# Shaping an antibody interface against SsgA

The target was a Prauserella protein of the SsgA family, named for its role in Streptomyces sporulation and cell division. The sequence used may represent just one domain.

Target sequence: MSVITVEYVAQARRHQQGCEVEDLGSRRVRLSYDPDDPYAVALEVFHTDAWARWVFARSLLVHVPSRGKGLGAVHVCPAPGMPRQRVSIILRTAPGVGFELVLRRAEVDAAVDRFDHVVAIGSESEYIDWETELAALGGGEA

The binder was an antibody Fv with a heavy chain (HC) and a light chain (LC), each numbered sequentially.

Starting design: VH: QVQLQQSGAELMKPGASVKISCKATGYTFIDYKMEWVKQRPGHGLEWIGEINLLILKPNYNEKFKGKATFTADTSSNTAYMQLSSLTSEDSAVYYCARLGDSGDDDFAYWGQGTSVTVSS VL: DIKMTQSPSSMYASLGERVTITCKASQDVEDDLSWFQQKPGKSPKTLIYRASNLADGVPSRFSGSGSGQDYSLTISSLEYEDMGIYYCLQLYGQTATFGSGTKLEIK

A model of the two together, with the target as the first chain:
């Protein structure tokens, strides 16, 4: 199955403990979904001449709580000032240091709806080739 | 099992500072913001603010800026709130709280409360 | 600054009665409103989130309704264990405001 990629322009800010927030301006971003890795999404941010890539749980983009939630180095929450129109994806890069990407909620929801159409949320395990995954772990003869 | 265990009651003099702790167990500490709430007799519940524990970034209710300071020690899964320049209006029970796991199940987990009494 | 007007401030009701408590926000909070119960000496407990969703472990006699600025909590058939103080909370815009509370007592 083919990878789905959607591109956006996001507002970017850098957070560092003890410092004022740094406005980094607009950044090109893309959100992609690979049905062969059905629990995950990839977020890529263009910086100078390369894409930086983060992979995190698709579930973080589904039903974003009013105060947000995270997993690992990623936290997703409604954006300040416009909580129903904007969503913030916060990426921790070091202790006390984060990059915030502000995206339009409607665009993120539309992307998740496209991903859901290919692999339904809650049905992800049905789309994993367990025979291949188990063989890749070196077990071989299950 | 999610548990928020707060430090014990404090009897303070006016003008002093106090630091209240909230130790979290049963979940991954940095995955959720920590909320702080004040309850004065006769005044109900007031939201003081929150801290994003992933990046250690506070967001204060404007009423409490300069009064409350949020910090955390992620190695010990403990959030802190310091109250400065105490007055009798700061006498209250203070709670830490966390959002629930079921979407927008807001403030689903509460600490037991910490009583602060400021004597004249 | 979003103000929450909660009513009544207190009420008495009999076992089995239908009880309704209301909150009015000073602006549209887009269903970002929760209801809490607090019993004496205890921490608050979430009953309803996002205006109408029953929190896990909360009895089905509790329900929430409303939209925009006007919200209600209903207990369909009052039980002794429902005595306590009830609060609404708005969560719109990375802010939070509690209602003033409703003390519910059993006759």
């Amino acid at each position: 199955m083919s990878v789905i990629t959607v591109e956006y322009v996001a507002q970017a800010r850098r957070h560092q403990q003890g410092c004022e927030v740094e406005d980094l301006g607009s950044r090109r971003v893309r959100l992609s979904y690979d049905p062969d890795d059905p629990y995950a999404v990839a977020l890529e941010v263009f910086h100078t001449d390369a894409w930086a890539r983060w992979v995190f749980a698709r579930s973080l983009l589904v039903h974003v709580p009013s105060r947000g939630k995270g997993l690992g180095a990623v936290h997703v929450c409604p954006a300040p000032g416009m909580p129903r129109q904007r969503v913030s994806i916060i990426l921790r890069t070091a202790p006390g240091v984060g990059f915030e990407l502000v995206l339009r909620r409607a665009e993120v929801d539309a992307a998740v709806d496209r991903f859901d159409h290919v692999v339904a949320i809650g049905s992800e395990s049905e789309y994993i080739d367990w025979e291949t995954e188990l063989a890749a772990l070196g077990g071989g003869e299950a | 099992q999610v548990q928020l265990q707060q430090s014990g009651a404090e009897l303070m003099k006016p003008g002093a500072s106090v630091k209240i702790s909230c130790k979290a167990t049963g979940y991954t500490f940095i995955d959720y913001k920590m909320e702080w709430v004040k309850q004065r007799p006769g005044h109900g519940l007031e939201w003081i603010g929150e801290i994003n524990l992933l990046i250690l970034k506070p967001n204060y209710n404007e009423k409490f800026k300069g009064k409350a300071t949020f910090t955390a020690d992620t190695s010990s899964n403990t959030a802190y709130m310091q109250l400065s320049s105490l007055t009798s209006e700061d006498s209250a029970v203070y709670y830490c709280a966390r959002l629930g796991d079921s979407g927008d199940d807001d403030f689903a987990y509460w600490g037991q409360g910490t009583s602060v009494t400021v004597s004249s | 600054d979003i103000k929450m007007t909660q009513s009544p401030s207190s009420m008495y009701a009999s076992l089995g009665e239908r009880v309704t408590i209301t909150c009015k926000a000073s602006q549209d909070v887009e269903d970002d409103l929760s209801w809490f119960q607090q019993k004496p000496g205890k921490s608050p407990k979430t009953l309803i989130y996002r205006a109408s969703n029953l929190a896990d472990g909360v009895p089905s006699r509790f329900s929430g309704s409303g939209s925009g600025q006007d919200y209600s909590l209903t207990i369909s058939s009052l039980e002794y264990e429902d005595m306590g103080i009830y609060y609404c909370l708005q969560l719109y815009g990375q802010t939070a405001t509690f209602g003033s509370g409703t003390k519910l007592e059993i006759k």

The site spanned the loops and strands from His63 to His75, together with nearby His15, Gln17, Pro80, Pro83, Arg84, Ile90 and Arg92. Residues labelled HC or LC belong to the binder, and all others to the target.

All structures and outcomes were computed, with binding judged from predicted complexes rather than measured. Each candidate was built on the best design so far, called the reference, and compared with it.

## The CDR-H2 patch and the edge of CDR-L3

The first candidate, HC Leu54→Tyr, gave a large loss of predicted affinity. The leucine had nestled against Ala73, Val74, His75 and Arg92, whereas the tyrosine variant could not be placed reliably on the target. A long, rigid phenol ring probably fitted this patch less well than a compact aliphatic group.

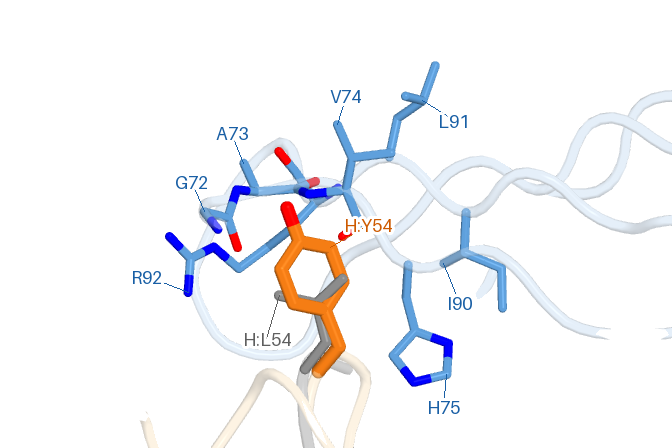
HC Leu54→Tyr is overlaid on the reference pose near Ala73, Val74, His75 and Arg92, with the old side chain gray, the new one orange and target residues blue. In every panel, a dashed line is a polar contact in that particular model; a bond that most other predictions lack is treated as absent in the text.

LC Ala96→Gln made a much worse binder in the prediction. The alanine had only grazed Arg67, and no dependable complex emerged with glutamine. So faint a contact explained little, although there may have been no room for a longer side chain.

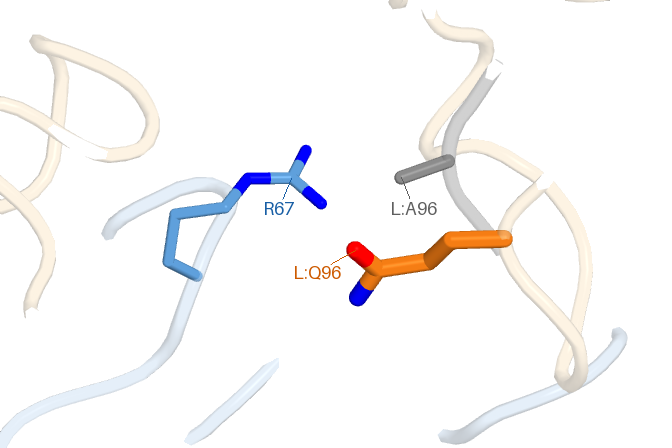
LC Ala96→Gln is shown beside Arg67.

After HC Leu54→Val and Ile55→Leu with LC Asp32→Ile and Leu91→Phe, the modelled interface was plausibly far less stable. HC Leu54 and Ile55 had covered the patch around His75, His15 and Ile90, while the LC residues brushed Ser66. The new arrangement was uncertain. Even swaps among aliphatic residues alter reach and branching, but no single mutation could be blamed.

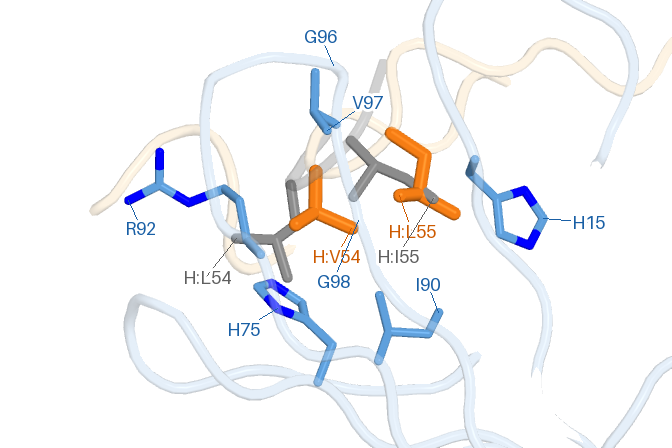
HC Leu54→Val and Ile55→Leu are shown near His15, His75, Ile90 and Arg92.

## Around the Pro65–Gly70 stretch

Against the reference, HC Gly103→Leu and Asp104→Ile with LC Leu91→Glu and Thr95→Trp were predicted to leave a far poorer binder. LC Thr95 had made a backbone-mediated hydrogen bond to Arg67, and the others had lightly touched the stretch from His63 to Arg67. No convincing pose was found, perhaps because the added bulk crowded this stretch.

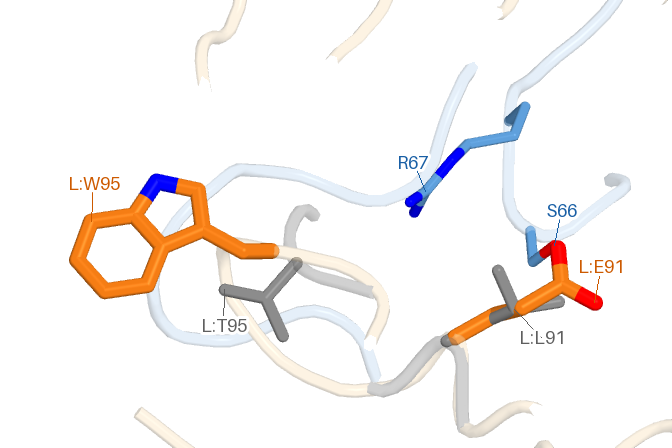
LC Leu91→Glu and Thr95→Trp are overlaid on the reference pose beside Ser66 and Arg67.

The expected effect of HC Asp31→Val, Lys33→Arg, Glu50→Lys and Asp104→Ser on affinity was strongly detrimental. HC Glu50 had formed a salt bridge with Arg67, HC Lys33 had lain against that arginine, and HC Asp31 had shared a backbone hydrogen bond with Gly70. The candidate had no settled placement. Removing acids and adding a lysine beside Arg67 suggested electrostatic repulsion, though the charge reversal was not tested alone.

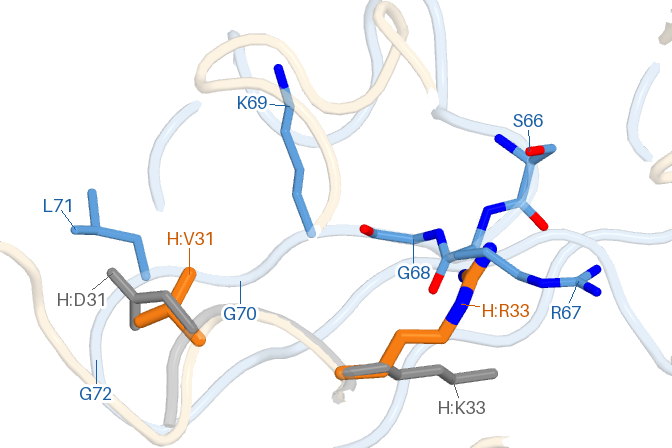
HC Asp31→Val and Lys33→Arg are overlaid on the reference pose along Ser66 to Gly72.

The bottom line on HC Tyr32→Arg, Leu56→Thr and Asp104→Phe with LC Gly93→Ser was much poorer predicted binding. HC Leu56 had rested on Gln17, while HC Tyr32, HC Asp104 and LC Gly93 had skimmed Lys69, Pro65 and Pro83, respectively. The model offered no trustworthy complex. An arginine facing Lys69 was one possible liability, and the shorter side chain at Gln17 another.

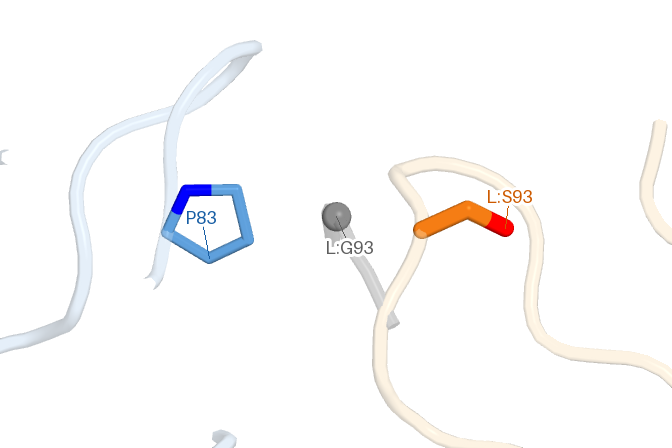
LC Gly93→Ser is overlaid on the reference pose next to Pro83.

The candidate with HC Asp31→Ser, Leu54→Ser and Asp106→Glu plus LC Leu91→Phe showed a steep drop in predicted affinity. HC Asp106 had lacked a persistent target contact, but HC Asp31 had met Gly70 and HC Leu54 had covered Ala73 to His75. The pose became unreliable. Serine offers little of leucine's nonpolar surface, making that mutation a reasonable but unproven suspect.

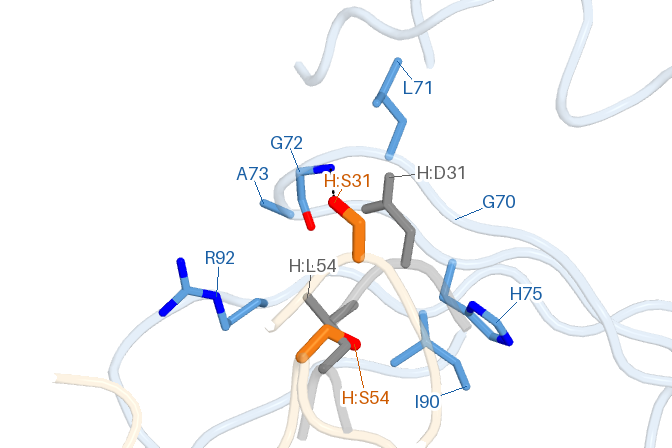
HC Leu54→Ser and Asp31→Ser are shown near Gly70, Ala73, His75 and Arg92.

HC Ile30→Asp, Lys33→Ile and Asn52→Tyr with LC Thr95→His made a far worse binder by computation. HC Lys33 had leaned on Arg67 and His75, HC Asn52 had just reached His75 and Ile90, and HC Ile30 had grazed Gly72 and Arg92. No credible binding mode remained. Shortening one side chain beside His75 while enlarging another may have spoiled the fit, but the four effects were inseparable.

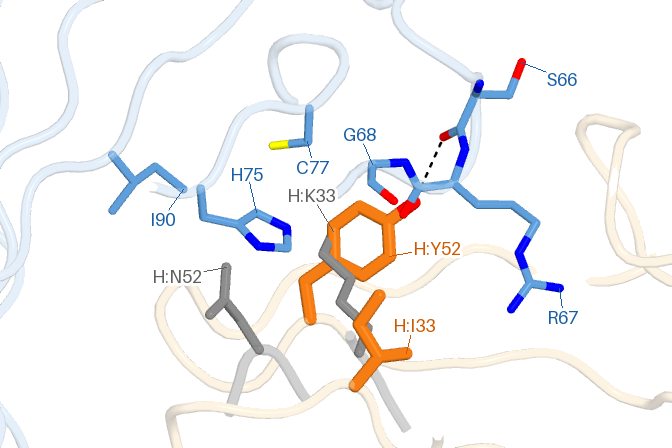
HC Asn52→Tyr and Lys33→Ile are shown near Arg67, His75 and Ile90.

## The His15 side of the site

With HC Ile55→Phe alone, the predicted interface was plausibly much less stable. Isoleucine had fitted against His15 and Ile90, but the phenylalanine variant found no well-defined position. Both residues are hydrophobic, so the difference probably lay in shape, with a flat ring replacing a compact branched chain.

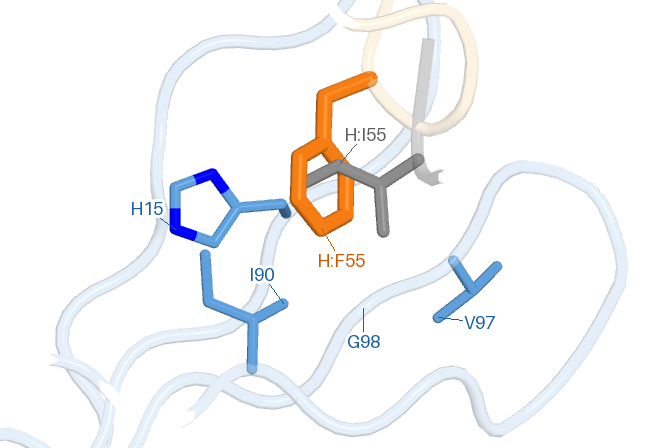
HC Ile55→Phe is shown among His15, Ile90, Val97 and Gly98.

Relative to the reference, HC Asp31→Met, Ile55→Phe, Lys57→Pro and Asp104→Thr were predicted to give a much weaker binder, again without a reliable pose. HC Lys57 had hydrogen-bonded to His15, which proline's side chain cannot do. However, the phenylalanine had already been harmful alone, so little could be learned about its companions.

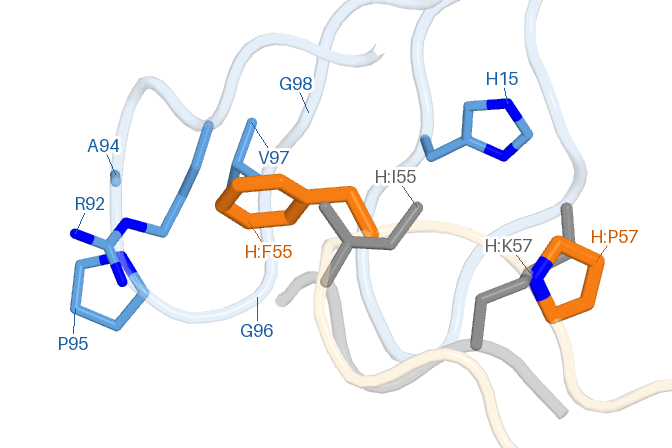
HC Ile55→Phe and Lys57→Pro are overlaid on the reference pose near His15, Arg92 and Val97.

## The light chain at Ser66 and Arg67

The computed effect of LC Thr95→Tyr on affinity was beneficial, and this candidate became the reference. The tyrosine gave up threonine's hydrogen bond to Arg67 and scarcely reached that residue. Elsewhere, hydrogen bonds appeared between HC Lys33 and the Arg67 backbone, LC Asp32 and Ser66, and LC Glu30 and Arg84.

In exchange, HC Glu35 lost its salt bridge with Arg67, HC Glu50 its packing there, and LC Gln94 its packing on Pro80. The gain therefore seemed indirect, arising from a resettled interface.

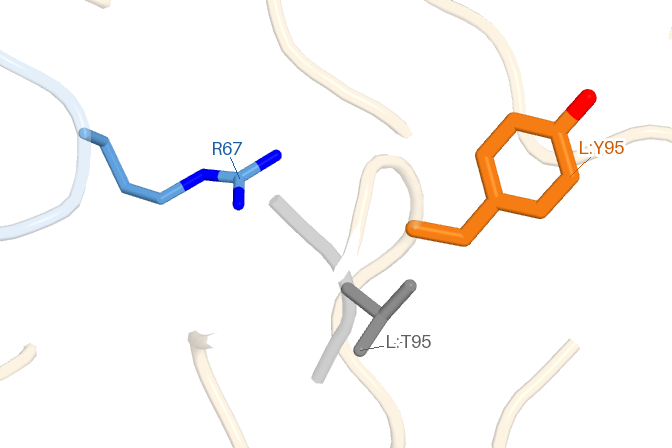
LC Thr95→Tyr is shown beside Arg67.

For LC Asp32→Gly, the bottom line was poorer predicted binding. The aspartate had hydrogen-bonded to Ser66, whereas glycine made no lasting contact. LC Leu91 also slipped from Ser66, HC Ile55 left Arg92, and LC Glu30 lost its hydrogen bond to Arg84, although LC Gln94 regained Pro80. The carboxylate had apparently helped to position its neighbours.

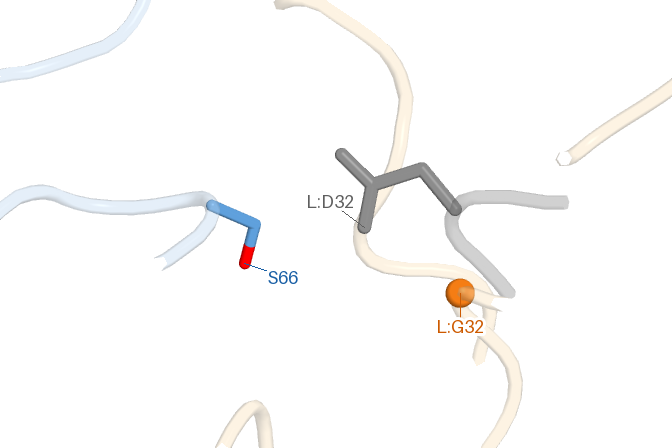
LC Asp32→Gly is shown beside Ser66.

The variant LC Tyr95→Gly brought a loss of predicted affinity. Unlike tyrosine, glycine made the backbone-mediated hydrogen bond to Arg67, and the HC Glu35 salt bridge and the packing on Pro80 returned. However, HC Lys33 lost its bond to the Arg67 backbone, and LC Asp32 and Leu91 lost their contacts with Ser66. This partial return to the starting pattern suggested that holding Ser66 and the adjacent backbone was worth more than the recovered contacts.

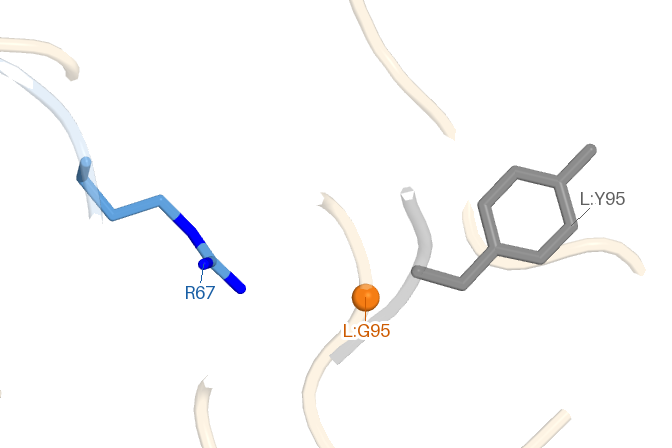
LC Tyr95→Gly is shown beside Arg67.

## CDR-H3 and the flanks of the site

HC Tyr32→Trp, Ser102→Leu and Asp105→Gln with LC Tyr95→Glu made a better predicted binder, and all four were carried forward. HC Tyr32 had packed on Lys69, and tryptophan extended that contact to Pro65. HC Ser102 had only brushed His63 and Val64, whereas leucine also lay against Pro65 and Lys69. HC Asp31 gained a salt bridge with Lys69, and LC Gln94 returned to Pro80.

Neither HC Gln105 nor LC Glu95 touched the target consistently, so HC Asp105's packing and hydrogen bonds around Ser66 were sacrificed. Contacts from HC Leu99 to Arg67 and LC Tyr92 to Gly81 also went, as did the LC Glu30 hydrogen bond to Arg84. Covering the proline ring and the lysine's hydrocarbon stem may have outweighed these losses, but no mutation was isolated.

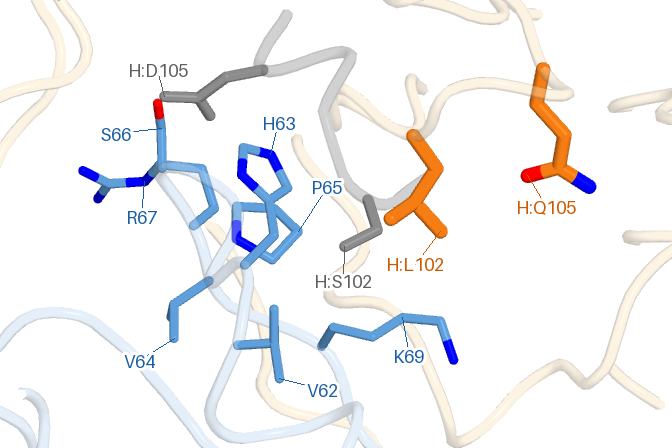
HC Ser102→Leu and Asp105→Gln are shown near His63, Pro65, Ser66 and Lys69.

Following HC Leu56→Phe with LC Asp28→Glu, Asp32→Asn and Tyr92→Ile, the computed interface was plausibly far less stable. The original residues had supplied, in order, packing on Gln17, a salt bridge with Arg84, a hydrogen bond to Ser66 and packing on Pro83. The candidate could not be placed with confidence. Modest changes at several working contacts may have added up.

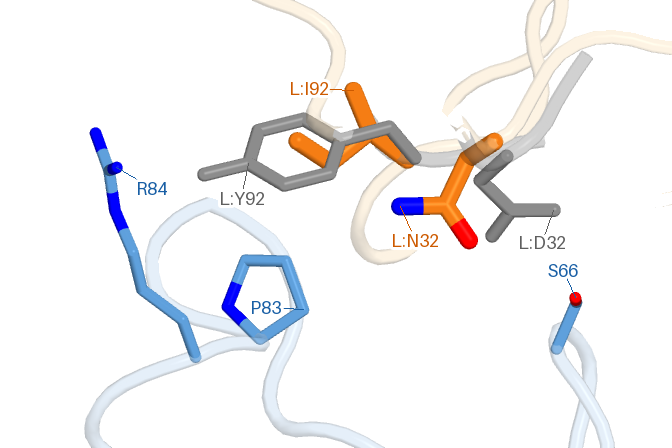
LC Tyr92→Ile and Asp32→Asn are overlaid on the reference pose near Ser66, Pro83 and Arg84.

Against the reference, HC Leu54→Lys was predicted to leave a far poorer binder. Leucine had still covered Ala73, Val74, His75 and Arg92, while lysine yielded no dependable complex. A positive charge on a partly nonpolar patch beside Arg92 was probably unfavorable.

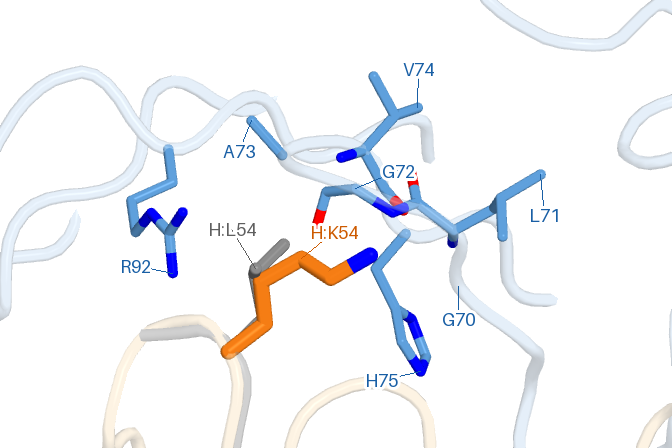
HC Leu54→Lys is overlaid on the reference pose near Ala73, Val74, His75 and Arg92.

## The assembled interface

The best design overall differed from the start by HC Tyr32→Trp, Ser102→Leu and Asp105→Gln and by LC Thr95→Glu, reached by way of tyrosine. It had a confidently modelled interface and better predicted binding than the start.

Final design: VH: QVQLQQSGAELMKPGASVKISCKATGYTFIDWKMEWVKQRPGHGLEWIGEINLLILKPNYNEKFKGKATFTADTSSNTAYMQLSSLTSEDSAVYYCARLGDLGDQDFAYWGQGTSVTVSS VL: DIKMTQSPSSMYASLGERVTITCKASQDVEDDLSWFQQKPGKSPKTLIYRASNLADGVPSRFSGSGSGQDYSLTISSLEYEDMGIYYCLQLYGQEATFGSGTKLEIK

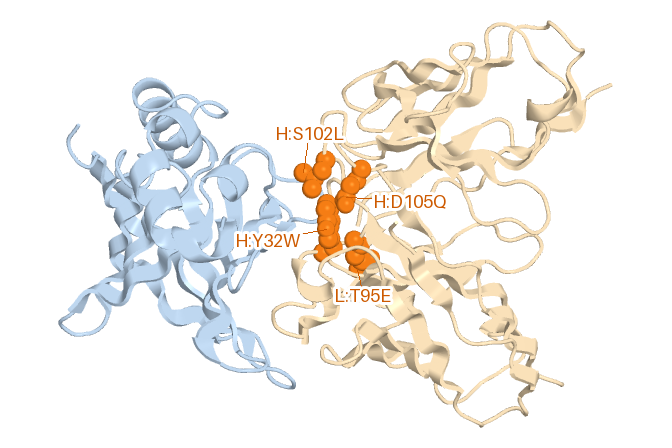
The final complex is shown with the target pale blue, the binder pale orange and the side chains that differ from the start as orange spheres.

The predictions favored compact aliphatic side chains on the patch around His15, His75 and Ile90, specifically HC Leu54 and Ile55, flanked by HC Leu56 on Gln17 and HC Lys57 on His15. Over Pro65 and Lys69 they favored the design with large nonpolar groups, HC Trp32 and Leu102, although these arrived with other mutations.

The favored design also met the target's basic residues with acids: HC Glu50 at Arg67, HC Asp31 at Lys69, and LC Asp28 and Glu30 at Arg84. Hydrogen-bond partners held the middle of the site, with LC Asp32 and Arg50 at Ser66, HC Asp101 at His63, and HC Lys33 and the CDR-L3 loop at Arg67.

The clearest things to avoid, judging from single mutations, were tyrosine or lysine at HC 54, phenylalanine at HC 55, glutamine at LC 96, and glycine at LC 32 or 95. With less certainty, the predictions also argued against replacing the acids that faced the target's positive charges.